The target is a protein of the peptidase inhibitor family I36. Its binding site runs across strands rich in aromatic side chains and over the neighbouring loops.

Target sequence: MPSRAAAWECDHGWFCAYDGPHGTQRLTAIYPSACGQIVNIGLEGKGDKMSSYWNRSDRAIWFLNWTGSTWDTLFVTGKYGHQYTVPSHADNKIDAIQLHCIP

The starting minibinder, with 88 residues, meets this site through an acidic N-terminal loop and two helices.

Starting sequence: DDDDDDDELDESDNEILNRIGNALAEFMKDLPPEDQKFVKSMMARVFYAAPSAEEALKEFKEAAKEQKNTDVAEKLLEIIEKVIKEEE

All structures and binding effects here are computed, not measured. Every swap is made in the binder and judged against the working design, the best so far.

## Variant 1

Binder Asp6 grazes target Tyr80, Leu9 rests on it, and Asn18 hydrogen-bonds to target Tyr53, Thr77 and the His82 backbone. What does p.Asp6Ile + p.Leu9Met + p.Asn18Arg do?

Result: It is predicted to destabilize the complex greatly, leaving no reliable pose. Arginine may be too long for Asn18's network, but the swaps cannot be separated.

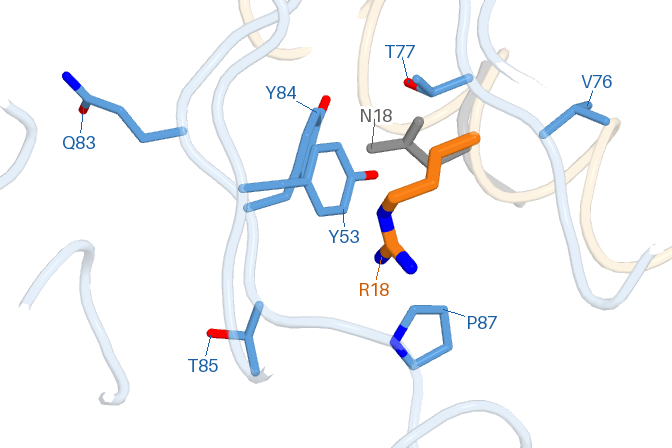
p.Asn18Arg near target Tyr53, Thr77 and Gln83, with the old side chain gray, the new one orange and target residues blue. Dashes in these pictures mark polar contacts in a single prediction; the text counts only contacts that most of the models share.

## Variant 2

Can the polar p.Leu9Gln replace leucine's contact with target Tyr80?

Result: Destabilization is predicted, and the pose becomes uncertain. The aromatic ring probably prefers a hydrophobic partner.

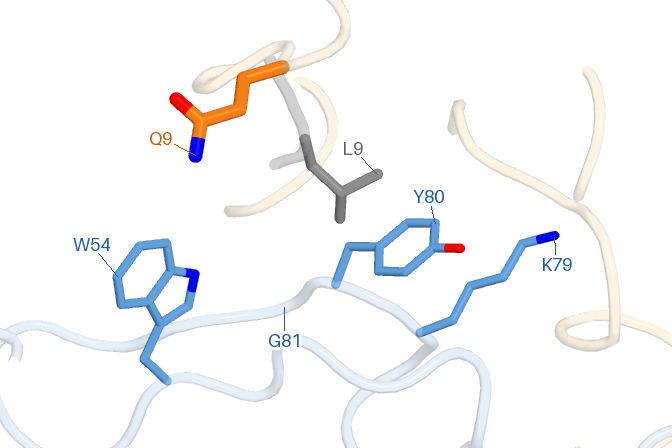
p.Leu9Gln overlaid beside target Trp54 and Tyr80.

## Variant 3

Binder Asn18 makes its hydrogen bonds, while Tyr48 lies against target Asp58, Cys101 and Ile102. How does p.Asn18Asp + p.Tyr48Phe fare?

Result: The pair is predicted to destabilize the complex severely, with no dependable pose. Aspartate lacks asparagine's hydrogen-bond donor, a plausible cause, though tyrosine's lost hydroxyl could also matter.

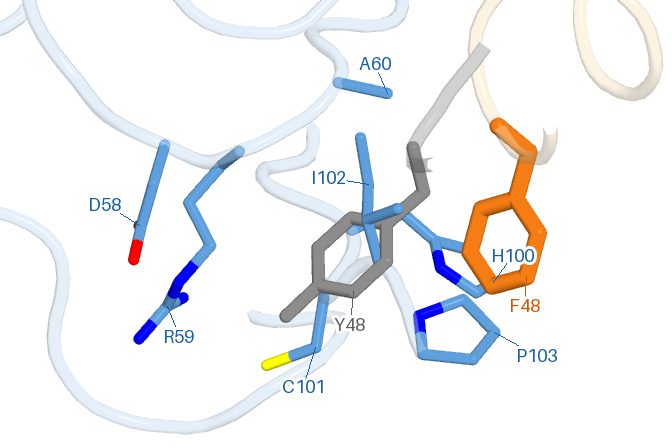
p.Tyr48Phe near target Asp58, Cys101 and Ile102.

## Variant 4

Asp3, in the binder's loop, has no lasting target contact. Does p.Asp3Pro matter?

Result: It is predicted to stabilize the complex and joins the working design. Proline nestles against target Trp8, Trp54 and His82; its rigid, nonpolar ring likely suits these aromatics. Binder Asp1 takes up a salt bridge to target Arg56 as Asp7 loses one.

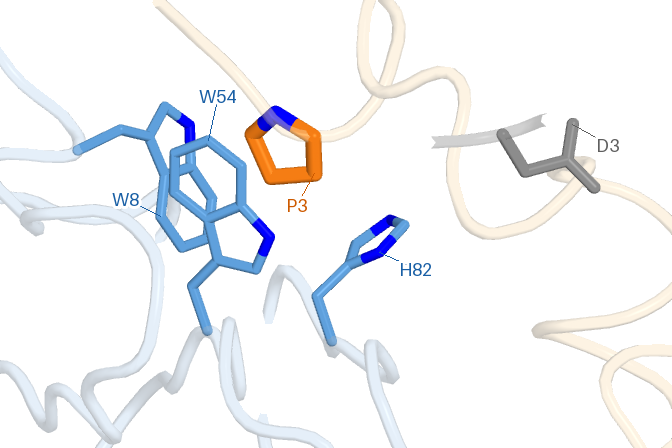
p.Asp3Pro overlaid among target Trp8, Trp54 and His82.

## Variant 5

Asn14, on the binder's first helix, hydrogen-bonds to both backbone and side chain of target His82. Can p.Asn14His do the same job?

Result: The swap is predicted to destabilize the complex sharply, and no trustworthy pose emerges. The ring probably cannot match the amide's bonding geometry.

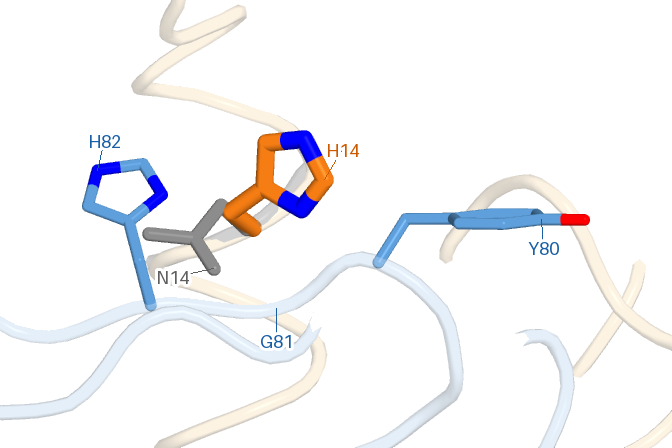
p.Asn14His overlaid beside target Gly81 and His82.

## Variant 6

Binder Asp1 touches target Trp54 and Arg56, Glu8 meets target Tyr80, and Asn14 holds target His82. What follows from p.Asp1Glu + p.Glu8Arg + p.Asn14Arg?

Result: Strong destabilization is predicted, without a settled pose. Losing Asn14's bonds or adding positive charge near target Arg56 could be responsible.

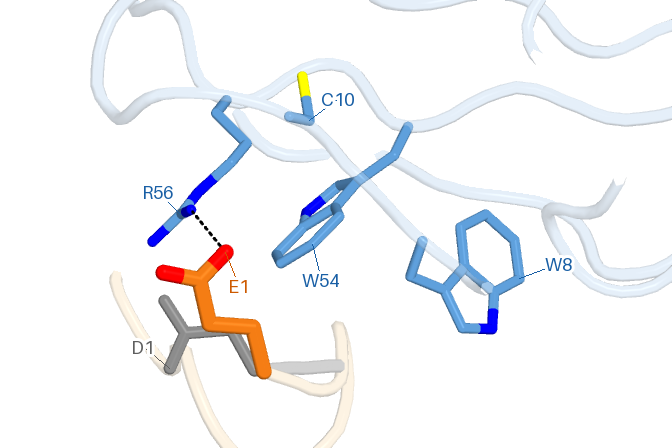
p.Asp1Glu near target Trp8, Trp54 and Arg56.

## Variant 7

Binder Glu11 also hydrogen-bonds to target His82. What happens with p.Glu11Leu?

Result: Predicted stability is about unchanged, and the swap is not kept. Leucine only brushes His82, suggesting that this bond contributes little.

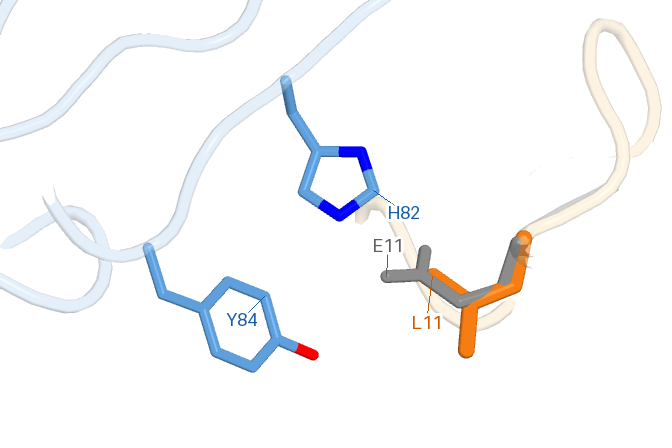
p.Glu11Leu beside target His82 and Tyr84.

## Variant 8

Binder Asp2 leans on target Trp8, and Gly21 just reaches target Val76. What comes of p.Asp2Glu + p.Gly21Asn?

Result: This variant is predicted to destabilize the complex greatly. Asn21 contacts target Phe75 and bonds to the Val76 backbone, but the binder shifts and its Asp1 loses target Trp54 and Arg56. A side chain at 21 may displace the helix, although neither swap is tested alone.

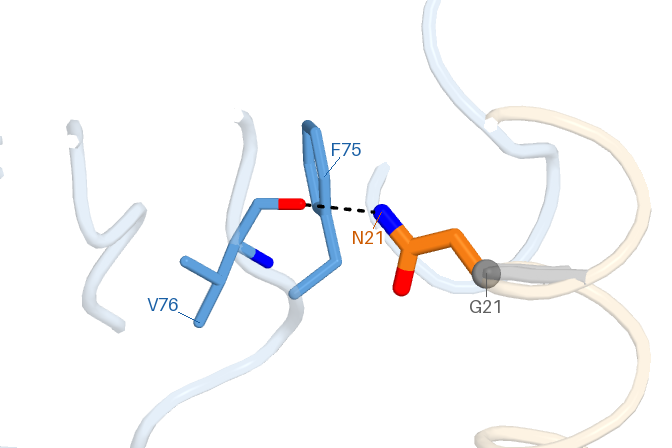
p.Gly21Asn overlaid beside target Phe75 and Val76.

## Variant 9

Binder Asn22 skims target Phe75, Val76 and Pro87, and Ala49 skims target Lys79. Does p.Asn22Phe + p.Ala49Gly help or hurt?

Result: It is predicted to destabilize the complex. Phe22 settles against target Pro87, but binder Met28 loses target Thr73, and Tyr48 loses target Cys101 and its bond to Lys79. Added bulk or a glycine-loosened helix might explain this.

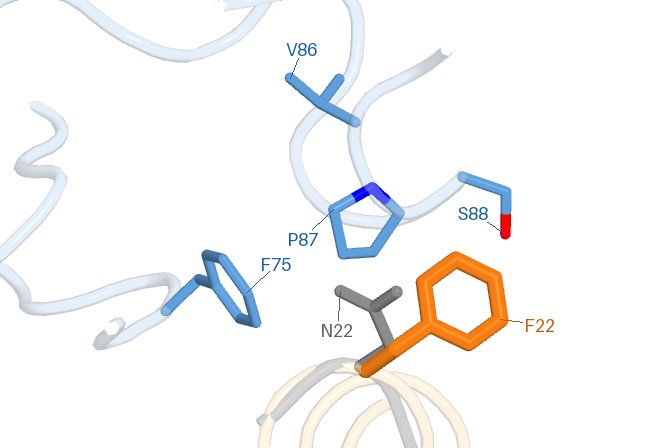
p.Asn22Phe overlaid near target Phe75 and Pro87.

## Variant 10

p.Asn14Gln lengthens the amide that bonds to target His82 by one carbon. Does that make a difference?

Result: A large destabilization is predicted, with the pose unresolved. The chemistry is the same, so reach appears to matter.

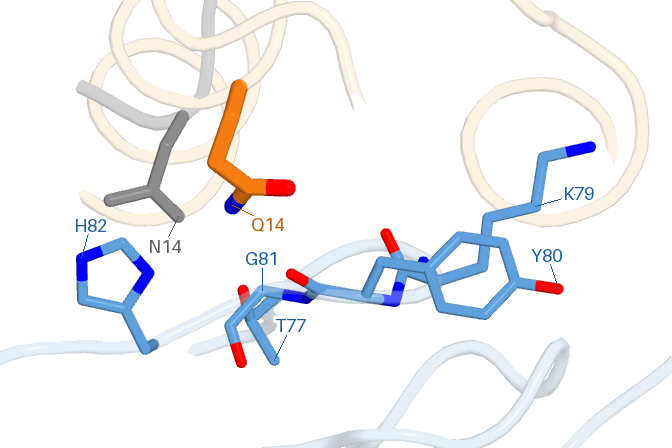
p.Asn14Gln near target Thr77, Gly81 and His82.

## Variant 11

Binder Asp1 pairs with target Arg56, Asp4 bonds to target Tyr84, and Tyr48 contacts target Lys79, Cys101 and Ile102. What about p.Asp1Asn + p.Asp4Ser + p.Tyr48Glu?

Result: Predicted stability hardly moves, and the working design stays. Glu48 bonds to the backbone of target Cys101 and Ile102, perhaps offsetting the salt bridge and hydrogen bond lost at binder positions 1 and 4.

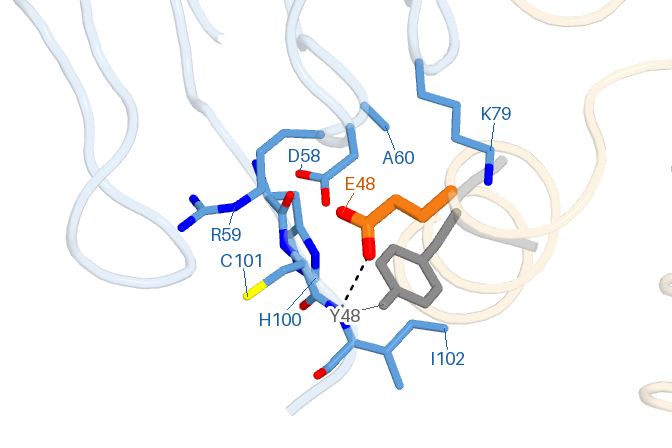
p.Tyr48Glu among target Ala60, Cys101 and Ile102.

## Variant 12

Binder Asp1 meets target Trp54 and Arg56, Asn14 holds target His82, and Gly21 lies by target Val76. How does p.Asp1Gln + p.Asn14Tyr + p.Gly21Trp turn out?

Result: It is predicted to destabilize the complex drastically, yielding no credible pose. Either new aromatic could crowd the first helix off the target.

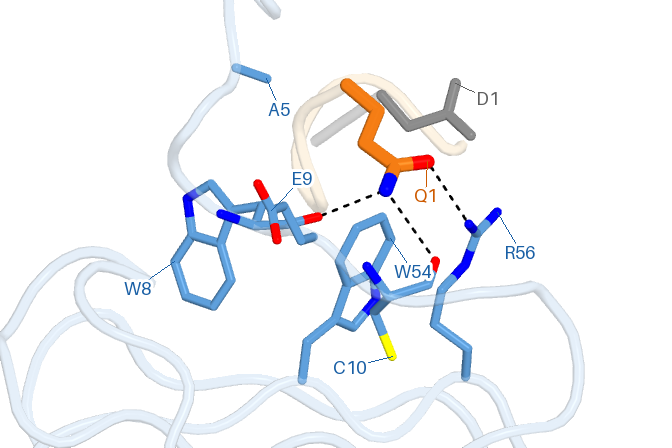
p.Asp1Gln near target Trp8, Trp54 and Arg56.

## Variant 13

What does p.Asn14Arg do by itself at the contact with target His82?

Result: It too is predicted to destabilize the complex greatly, with no reliable pose. This long, charged side chain probably fits poorly, and could alone account for variant 6.

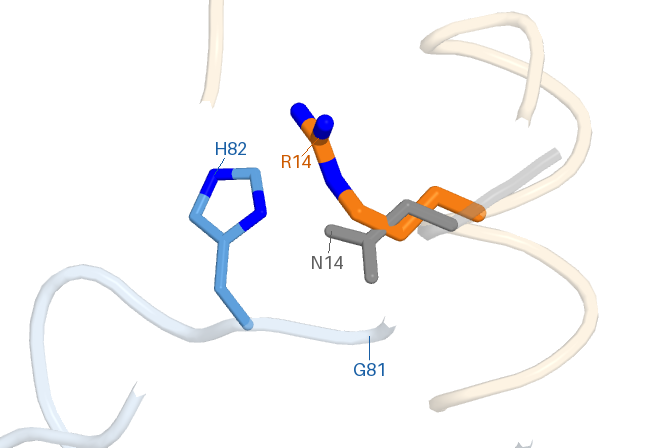
p.Asn14Arg beside target Gly81 and His82.

## Variant 14

Binder Leu9 rests on target Tyr80, and Lys40, in the second helix, on target Trp62. What is the effect of p.Leu9Ile + p.Lys40Asn?

Result: The pair is predicted to stabilize the complex, and both swaps carry forward. Ile9 preserves the hydrophobic contact, while Asn40 adds a hydrogen bond to Trp62. That bond may help, though neither swap is isolated.

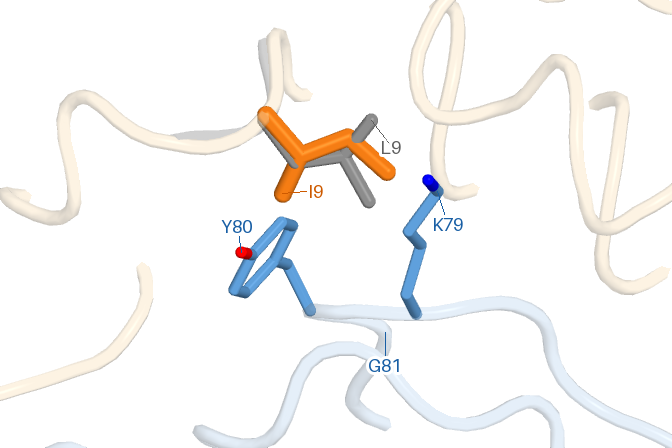
p.Leu9Ile beside target Lys79, Tyr80 and Gly81.

## Variant 15

p.Asn14Leu puts a nonpolar side chain of similar shape in place of the amide bonded to target His82. Is shape enough?

Result: The swap is predicted to destabilize the complex, though less than the other replacements here. Leucine sits against target Gly81 and His82 without hydrogen bonds, suggesting that compactness preserves the pose while the amide adds stability.

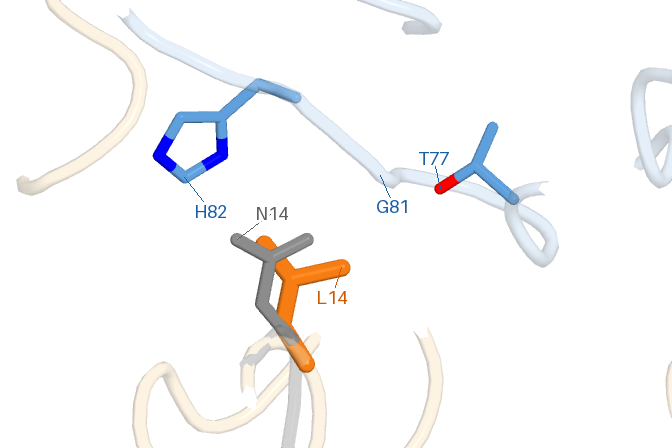
p.Asn14Leu near target Thr77, Gly81 and His82.

## Variant 16

Binder Asp6 now touches target Trp54, while Glu26 and Ala49 have no persistent partners. What does p.Asp6Glu + p.Glu26Phe + p.Ala49Glu bring?

Result: Stabilization is predicted, and all three enter the working design. Glu6 keeps Trp54 and forms a salt bridge with target Arg56, as does binder Glu8. Phe26 lies against target His89, and Glu49 remains free. Charge pairing and ring packing may both contribute.

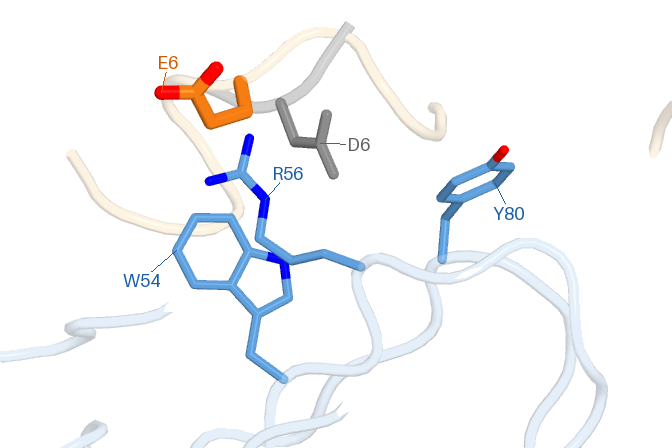
p.Asp6Glu near target Trp54, Arg56 and Tyr80.

## Variant 17

Binder Ser41 has no regular partner, Tyr48 contacts target Lys79, Cys101 and Ile102, and Ala50 grazes that lysine. Where does p.Ser41Asn + p.Tyr48Glu + p.Ala50Ser lead?

Result: It is predicted to destabilize the complex and is set aside. Glu48 bonds to the backbone of target Ala60, Cys101 and Ile102, yet binder Asn18 loses its bond to target Tyr53. Gains on one helix may cost the other, but the contacts do not settle the cause.

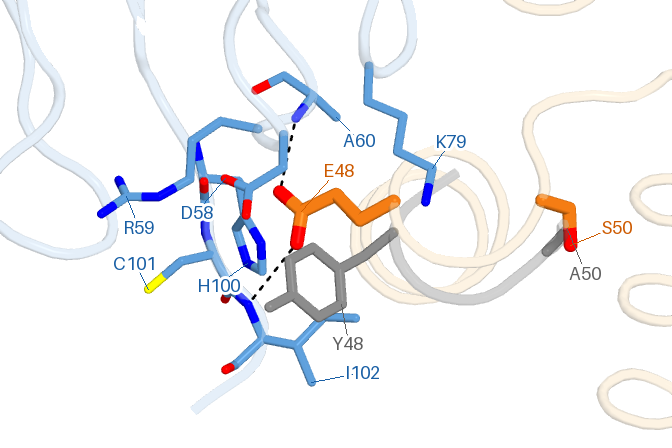
p.Tyr48Glu + p.Ala50Ser near target Ala60, Lys79, Cys101 and Ile102.

## What the target wants

The best design is variant 16, carrying p.Asp3Pro + p.Asp6Glu + p.Leu9Ile + p.Glu26Phe + p.Lys40Asn + p.Ala49Glu. It is predicted to form a much more stable complex than the starting binder.

Final sequence: DDPDDEDEIDESDNEILNRIGNALAFFMKDLPPEDQKFVNSMMARVFYEAPSAEEALKEFKEAAKEQKNTDVAEKLLEIIEKVIKEEE

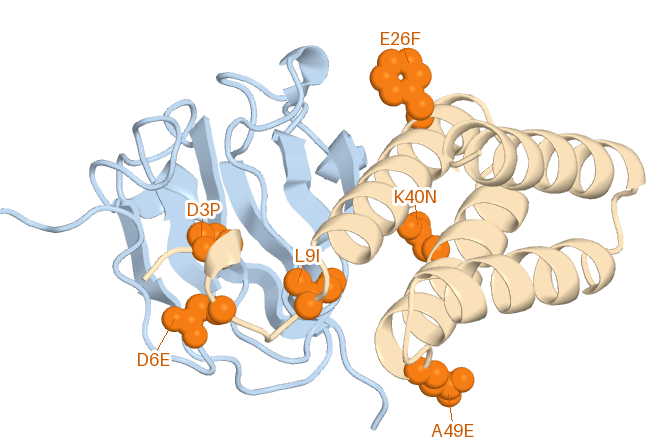
The final complex, with the target pale blue, the binder pale orange and the changed side chains as orange spheres.

In the binder's loop, the predictions favor proline at 3 against the target's aromatics, glutamates at 6 and 8 for target Arg56, and a branched hydrophobe at 9 for target Tyr80.

On the first helix, they most clearly favor Asn14 for target His82. With less direct evidence, they support Asn18 for target Tyr53 and Thr77, glycine at 21, and Phe26 against target His89. Position 11 appears tolerant.

On the second helix, the favored design offers Asn40 to target Trp62, hydrophobic Met43 and Phe47 to target Val76, and Tyr48 to target Cys101 and Ile102. Positions 43 and 47 remain untested.

The predictions argue against longer, ring-bearing or nonpolar side chains at binder position 14, glutamine at 9 and, more tentatively, charge at 18 or bulk at 21. They also discourage adding local contacts at the expense of those already holding the rest of the binder in place.